Fitting a minibinder to a greasy patch on nitric oxide synthase

This site on a nitric oxide synthase from Spirochaetota poses a problem of mixed chemistry. A helical stretch displays phenylalanine, methionine and leucine, while a neighboring loop carries aspartate and arginine. A binder has to cover the oily surface without leaving nearby charges cut off from both water and polar partners.

The target sequence is MKVLIVYDSIFGNTEKVAFALRDAVPAPHEASAVQVSQFSPTMLAGVDLLVVGSPTRDFRPTPATTSLLKSLASDALASGIRTAAFDTRVSLADVNSKFLNFMVALFGYAANPIDKPLVKHGGTAVCQPTWFIVNDKEGPLKDGELDHAANWMGELLTSAT

The starting design, a minibinder of 63 residues, is NSPEDFTKEERMALHQVALEMAKEFKRKGDMANAELVIKALEFKAETTDDLSPTTLRELAELR

Here is the predicted structure of the unmutated complex.
């Protein structure tokens, strides 16, 4: 199985998750992690599982991630590519703000507006969108989130077969 | 709650509420929160059909 992880990262936290996902793919499977800025549609050749991830910025994916998803041909993923989406986000559990809770409830996070275009362009989603917690805006990742990423990749590989 | 838990009619009404919040932030001089809400609404305008024609017109007028 060939796994491609496409990600954007501003403070390095999403990149750390992408590398943990890549490194969790056991032989004889292949995995690579590529920044959205380096992605080319030719990289989809032979891909069985495409994972796309972005930090949540202002309740949405990064503009580069959104632009990449918009640039896909309507059937770019229709050859049987399985898909999964993730985001990194700051937890609002300790934030006592009715405004922020309203904004999150209405506008959501990045993983859904990543997952929906992947399916629209022909992908077969293997699970619900997933997320990883950063402790603060610039990080670090919450303790255990890299292990969470490794475990999630195991689930993706099982579901993609 | 997540956006997927609302009906389309409810999402349209809530987007209008968000627009009214942006207007209030601008009136109070809270440009940072006004801009945050406006940008979120603009993304939804580009990626969904959850904004009514009235909401879309009023959003454009805030720019």

All structures and outcomes here are predictions from a structural model, plausible but untested by experiment. Each design is compared with the baseline, the best design so far, and every mutation is in the binder.

What does H15S do to the starting design? It ranks lower, so histidine stays. From the binder's first helix, H15 lies against target L106 and F107. Serine is probably too short to cover them, although the variant cannot be placed reliably enough to show its contacts.

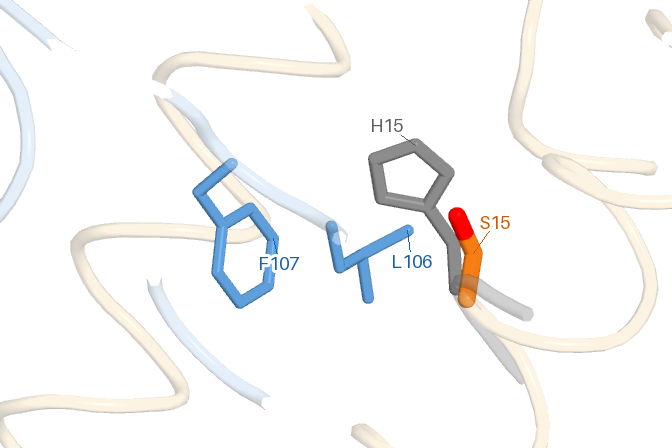
H15S is shown beside target L106 and F107, with the old side chain gray, the new one orange and target residues blue. Dashes in these pictures mark polar contacts in a single prediction; only those that persist from model to model count as bonds in the text.

How does F43E, in the second helix, fare? Predicted binding is much weaker. The binder's F43 ring rests against target R60, P61 and P113, and the glutamate variant has no dependable binding arrangement. Glutamate could in principle pair with arginine, but it likely makes a poor substitute for a broad nonpolar face against the prolines.

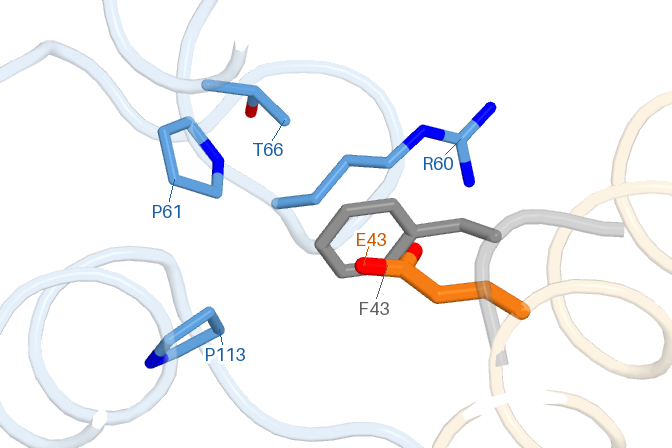
F43E is shown with target R60, P61, T66 and P113.

What happens when L14Y is combined with F43L? The design ranks far lower. In the baseline, binder L14 touches target L106, and binder F43 meets the arginine and prolines. The new complex is too uncertain to interpret. Tyrosine may crowd its neighbor or leucine may cover less than the ring did, but neither can be singled out.

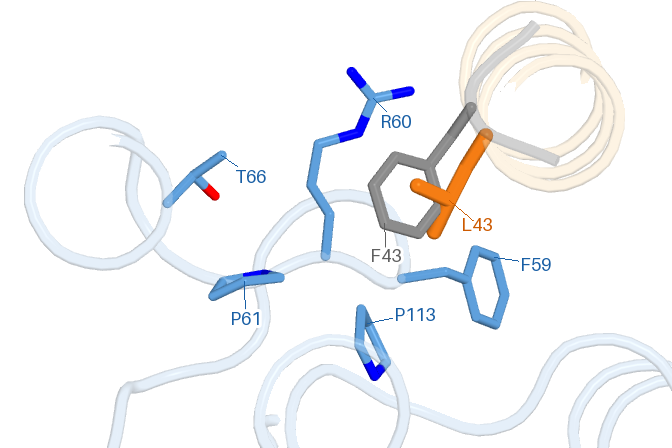
F43L appears among target F59, R60, P61, T66 and P113.

What is the effect of A18Q? It is predicted to be severely damaging. Binder A18, in the first helix, tucks against target F102 and F107. No convincing fit emerges with glutamine, which suggests that a long polar side chain has little room beside these rings.

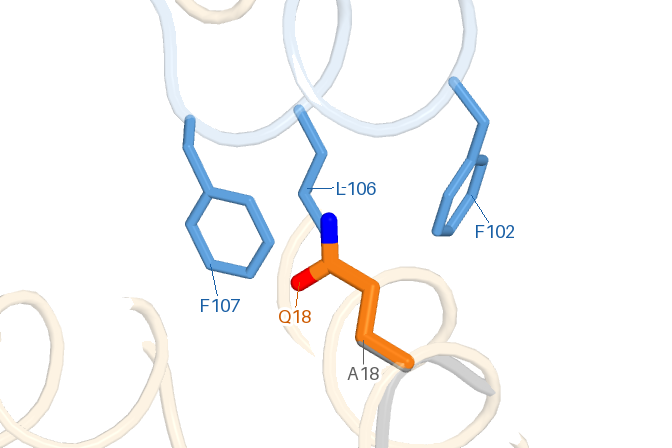
A18Q is laid onto the baseline pose near target F102, L106 and F107.

Where does E4Q rank? It is about level with the baseline, which stays unchanged. Binder E4, in the N-terminal loop, only grazes target N112, and glutamine makes no lasting contact. The charge seems to contribute little in this design.

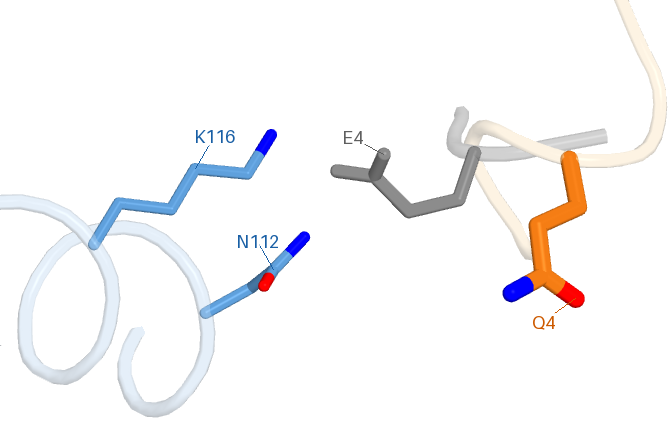
E4Q is shown near target N112 and K116.

What follows from A40G? Predicted binding is weaker. The methyl group of binder A40, in the second helix, touches target F107, and without it the binder's placement is uncertain. Glycine both removes that contact and tends to loosen helices, so either effect could be responsible.

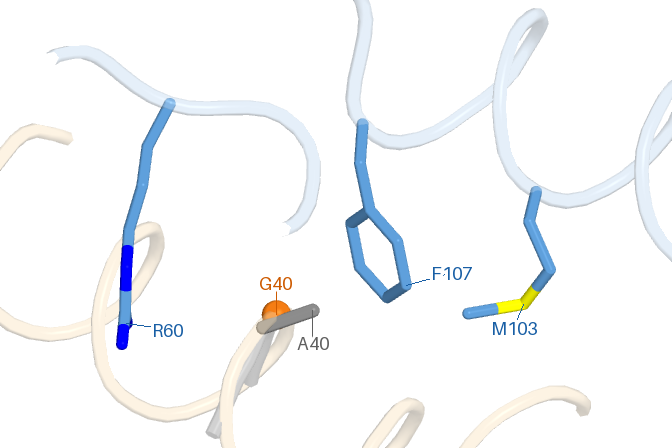
A40G is shown with target R60, M103 and F107.

How do V37W and F43D perform together? They rank far below the baseline. Binder V37 normally nestles against target F99 and M103, but this variant yields no trustworthy complex. Tryptophan may be too bulky there, while aspartate at binder position 43 resembles the glutamate that is damaging alone. The pair therefore says little about tryptophan itself.

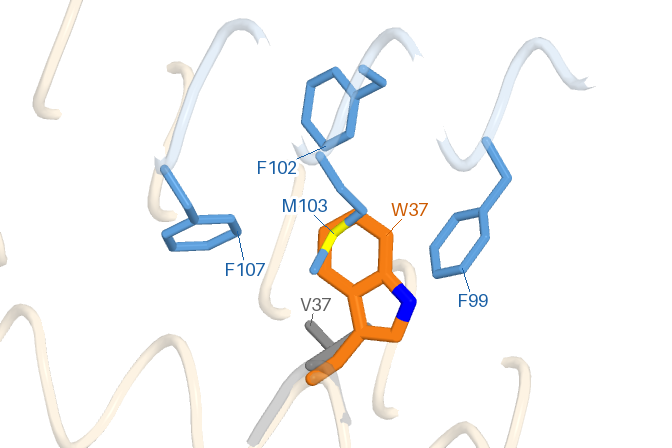
V37W is overlaid on the baseline pose with target F99, F102, M103 and F107.

What does S2G do near the binder's N terminus? The design ranks far higher and becomes the baseline. Serine only brushes target A105, and glycine lightly touches target V104 and A105. The clearer changes are nearby, where binder P3 gains contact with target F107 and binder F6 with target A105. Glycine allows backbone angles that other residues disfavor, which may let the loop settle against the target.

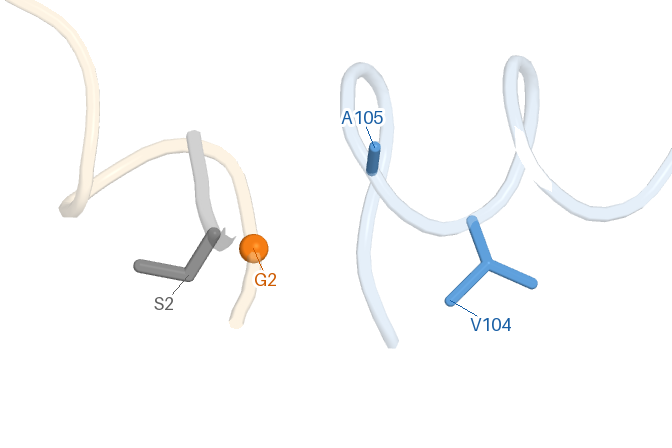
S2G is shown beside target V104 and A105.

With G2 in place, how does A40N fare? Predicted binding is much stronger, and this mutation is also carried forward. Asparagine keeps alanine's contact with target F107, reaches target R60 and M103, and hydrogen bonds to R60 and the backbone of target D58. Elsewhere, binder N33 gains target F99 and binder L36 gains target M103, while binder A18 loses target F107. The amide appears to suit the border between oily helix and polar loop, finding partners that neither alanine nor glycine can engage with a side chain.

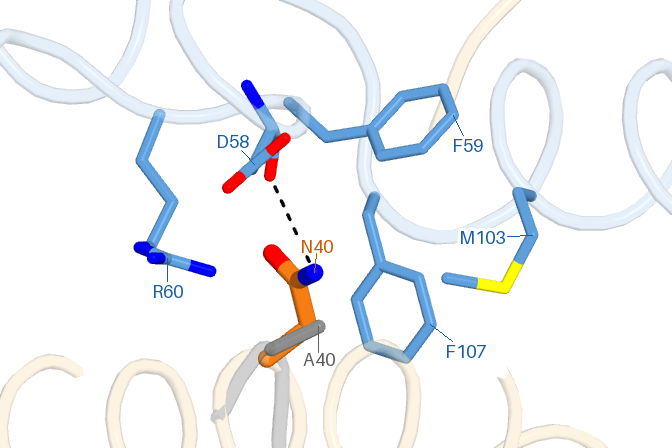
A40N is shown among target D58, F59, R60, M103 and F107.

What comes of pairing V17I with N33E? The pair ranks lower and is dropped. Binder V17 touches target F102, whereas isoleucine has no steady contact, and binder position 33 meets target F99 either way. Binder E4 gains target N112, but binder F6 loses target A105. The cost could come from lost packing or from a charge beside an aromatic ring, and this design cannot separate them.

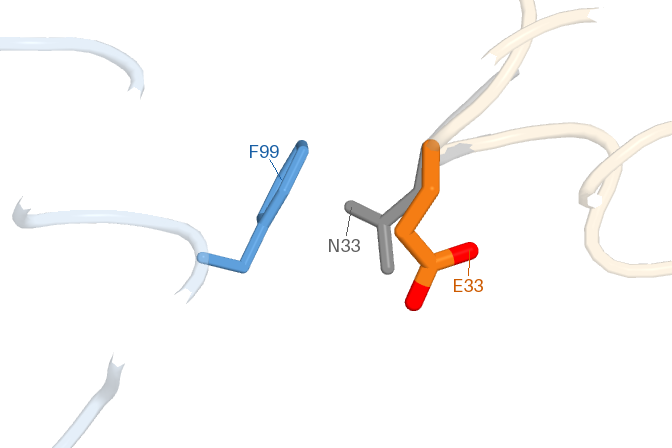
N33E is shown next to target F99.

How does the baseline respond to F43A? The mutation is predicted to be very damaging. Binder F43 here lies against target R60 and P113, and with alanine no reliable complex is found. Since alanine adds no charge and suits a helix, loss of the large ring is the likeliest cause.

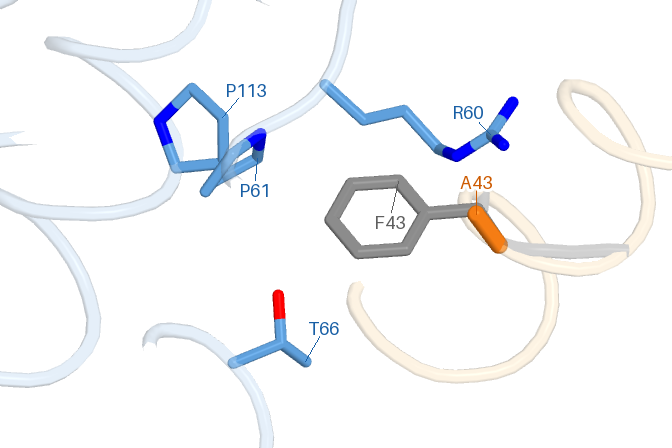
F43A is laid onto the baseline pose with target R60, P61, T66 and P113.

What about V37P together with K39E? Predicted binding is far weaker. In the baseline, binder V37 contacts target F99 and M103, and binder K39 skims target R60. The variant's contacts cannot be assigned with confidence. Proline lacks the backbone NH that a helix relies on, making it a natural suspect, but glutamate may contribute too.

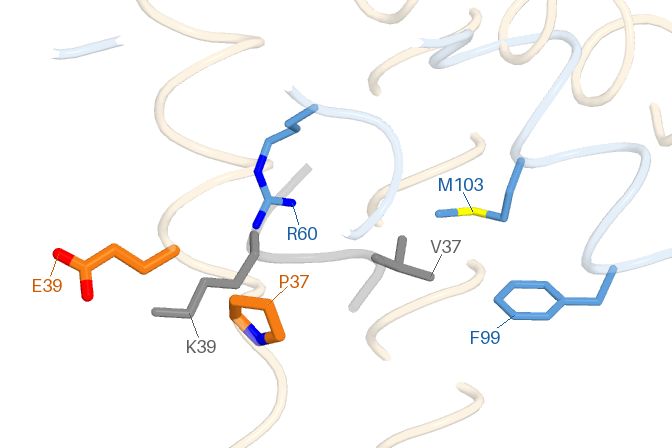
V37P and K39E are overlaid on the baseline pose near target R60, F99 and M103.

How does K39W fare on its own? It ranks far lower. Tryptophan presses against target D58 and R60, where lysine hardly reaches R60, and binder N40 gains target F59. However, binder P3 loses target G108, binder N33 loses target F99, and a salt bridge between binder E4 and target K116 disappears. The large ring may shift the whole binder, so that a local gain costs contacts elsewhere.

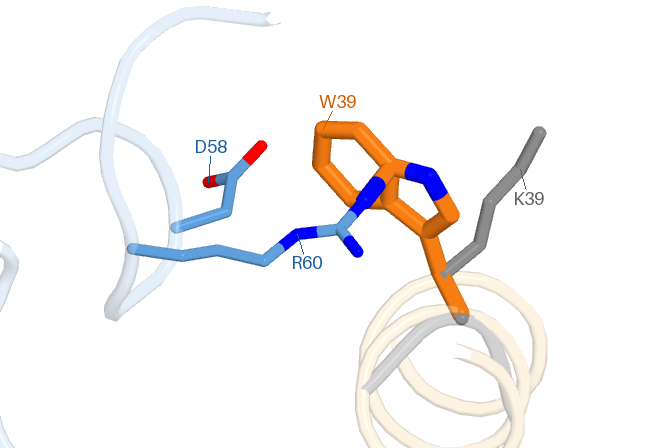
K39W is shown with target D58 and R60.

What results from F6L with L41I? The pair is predicted to be advantageous, and both join the baseline. In the binder's loop, F6 rests on target A105, while leucine only brushes target A105 and L106. Binder position 41 contacts target F107 before and after, and binder E4 gains contact with target N112. These modest shifts do not clearly explain the gain, and neither mutation can take the credit alone.

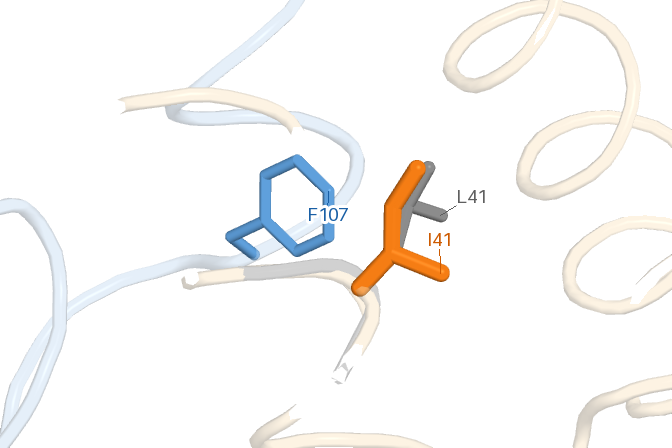
L41I is shown beside target F107.

How does N33L compare? It is predicted to be tolerated, ranking about the same, and the baseline keeps asparagine. Both side chains lie against target F99, so extra hydrophobicity here apparently adds little.

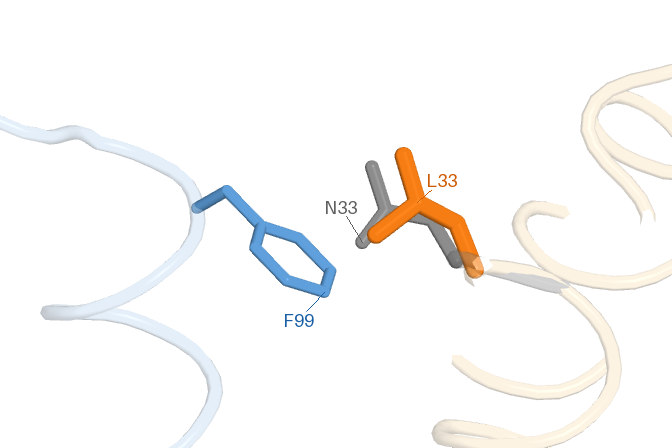
N33L is shown beside target F99.

What does L36K do in the second helix? Predicted binding is weaker, and leucine stays. Binder L36 spans target D58, F59, F99 and M103, whereas lysine only grazes D58 and M103. Binder N40 gains target F59, but binder N33 loses target F99. No salt bridge to target D58 appears, so the mutation probably gives up nonpolar packing with little in return.

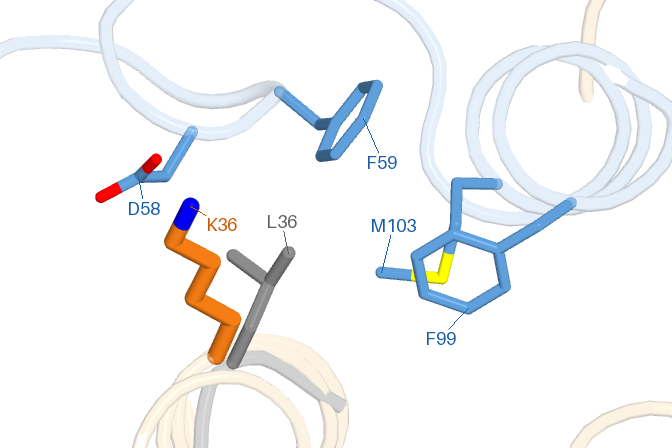
L36K is shown among target D58, F59, F99 and M103.

The best design overall carries S2G, F6L, A40N and L41I. It ranks far higher than the start, and its interface is predicted with confidence.

Its sequence is NGPEDLTKEERMALHQVALEMAKEFKRKGDMANAELVIKNIEFKAETTDDLSPTTLRELAELR

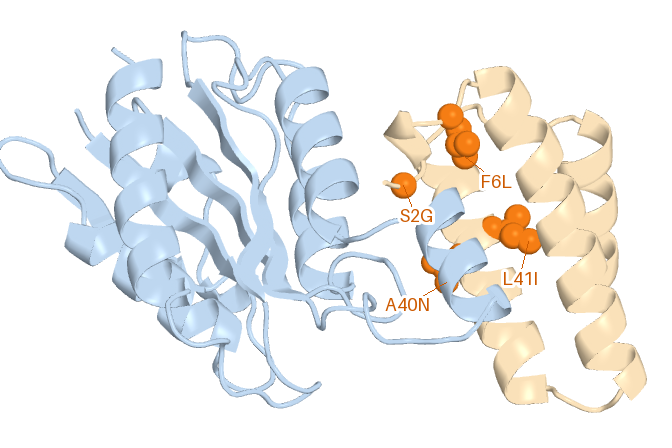
The final complex has the target in pale blue and the binder in pale orange, with side chains that differ from the start as orange spheres.

The predictions favor a binder that covers the target's oily helix with closely fitting side chains. Binder L14 and H15 meet target L106, while binder V17, A18 and M21 meet target F102. Binder F25, L36 and V37 gather around target F99, and binder I41 and K44 lie against target F107. Within this surface, alanine is preferred to glutamine at binder position 18, histidine to serine at 15, and leucine to lysine at 36, while 33 accepts asparagine or leucine.

Toward the target's polar loop, the predictions favor phenylalanine at binder position 43 and a hydrogen-bonding asparagine at 40. Glycine is favored at binder position 2, perhaps for its flexibility, and modelled salt bridges join binder E4 to target K116 and binder E46 to target K70. The changes to avoid in the binder are removing the ring at 43, placing glycine at 40 or tryptophan at 39 and, on less direct evidence, putting proline or tryptophan at 37.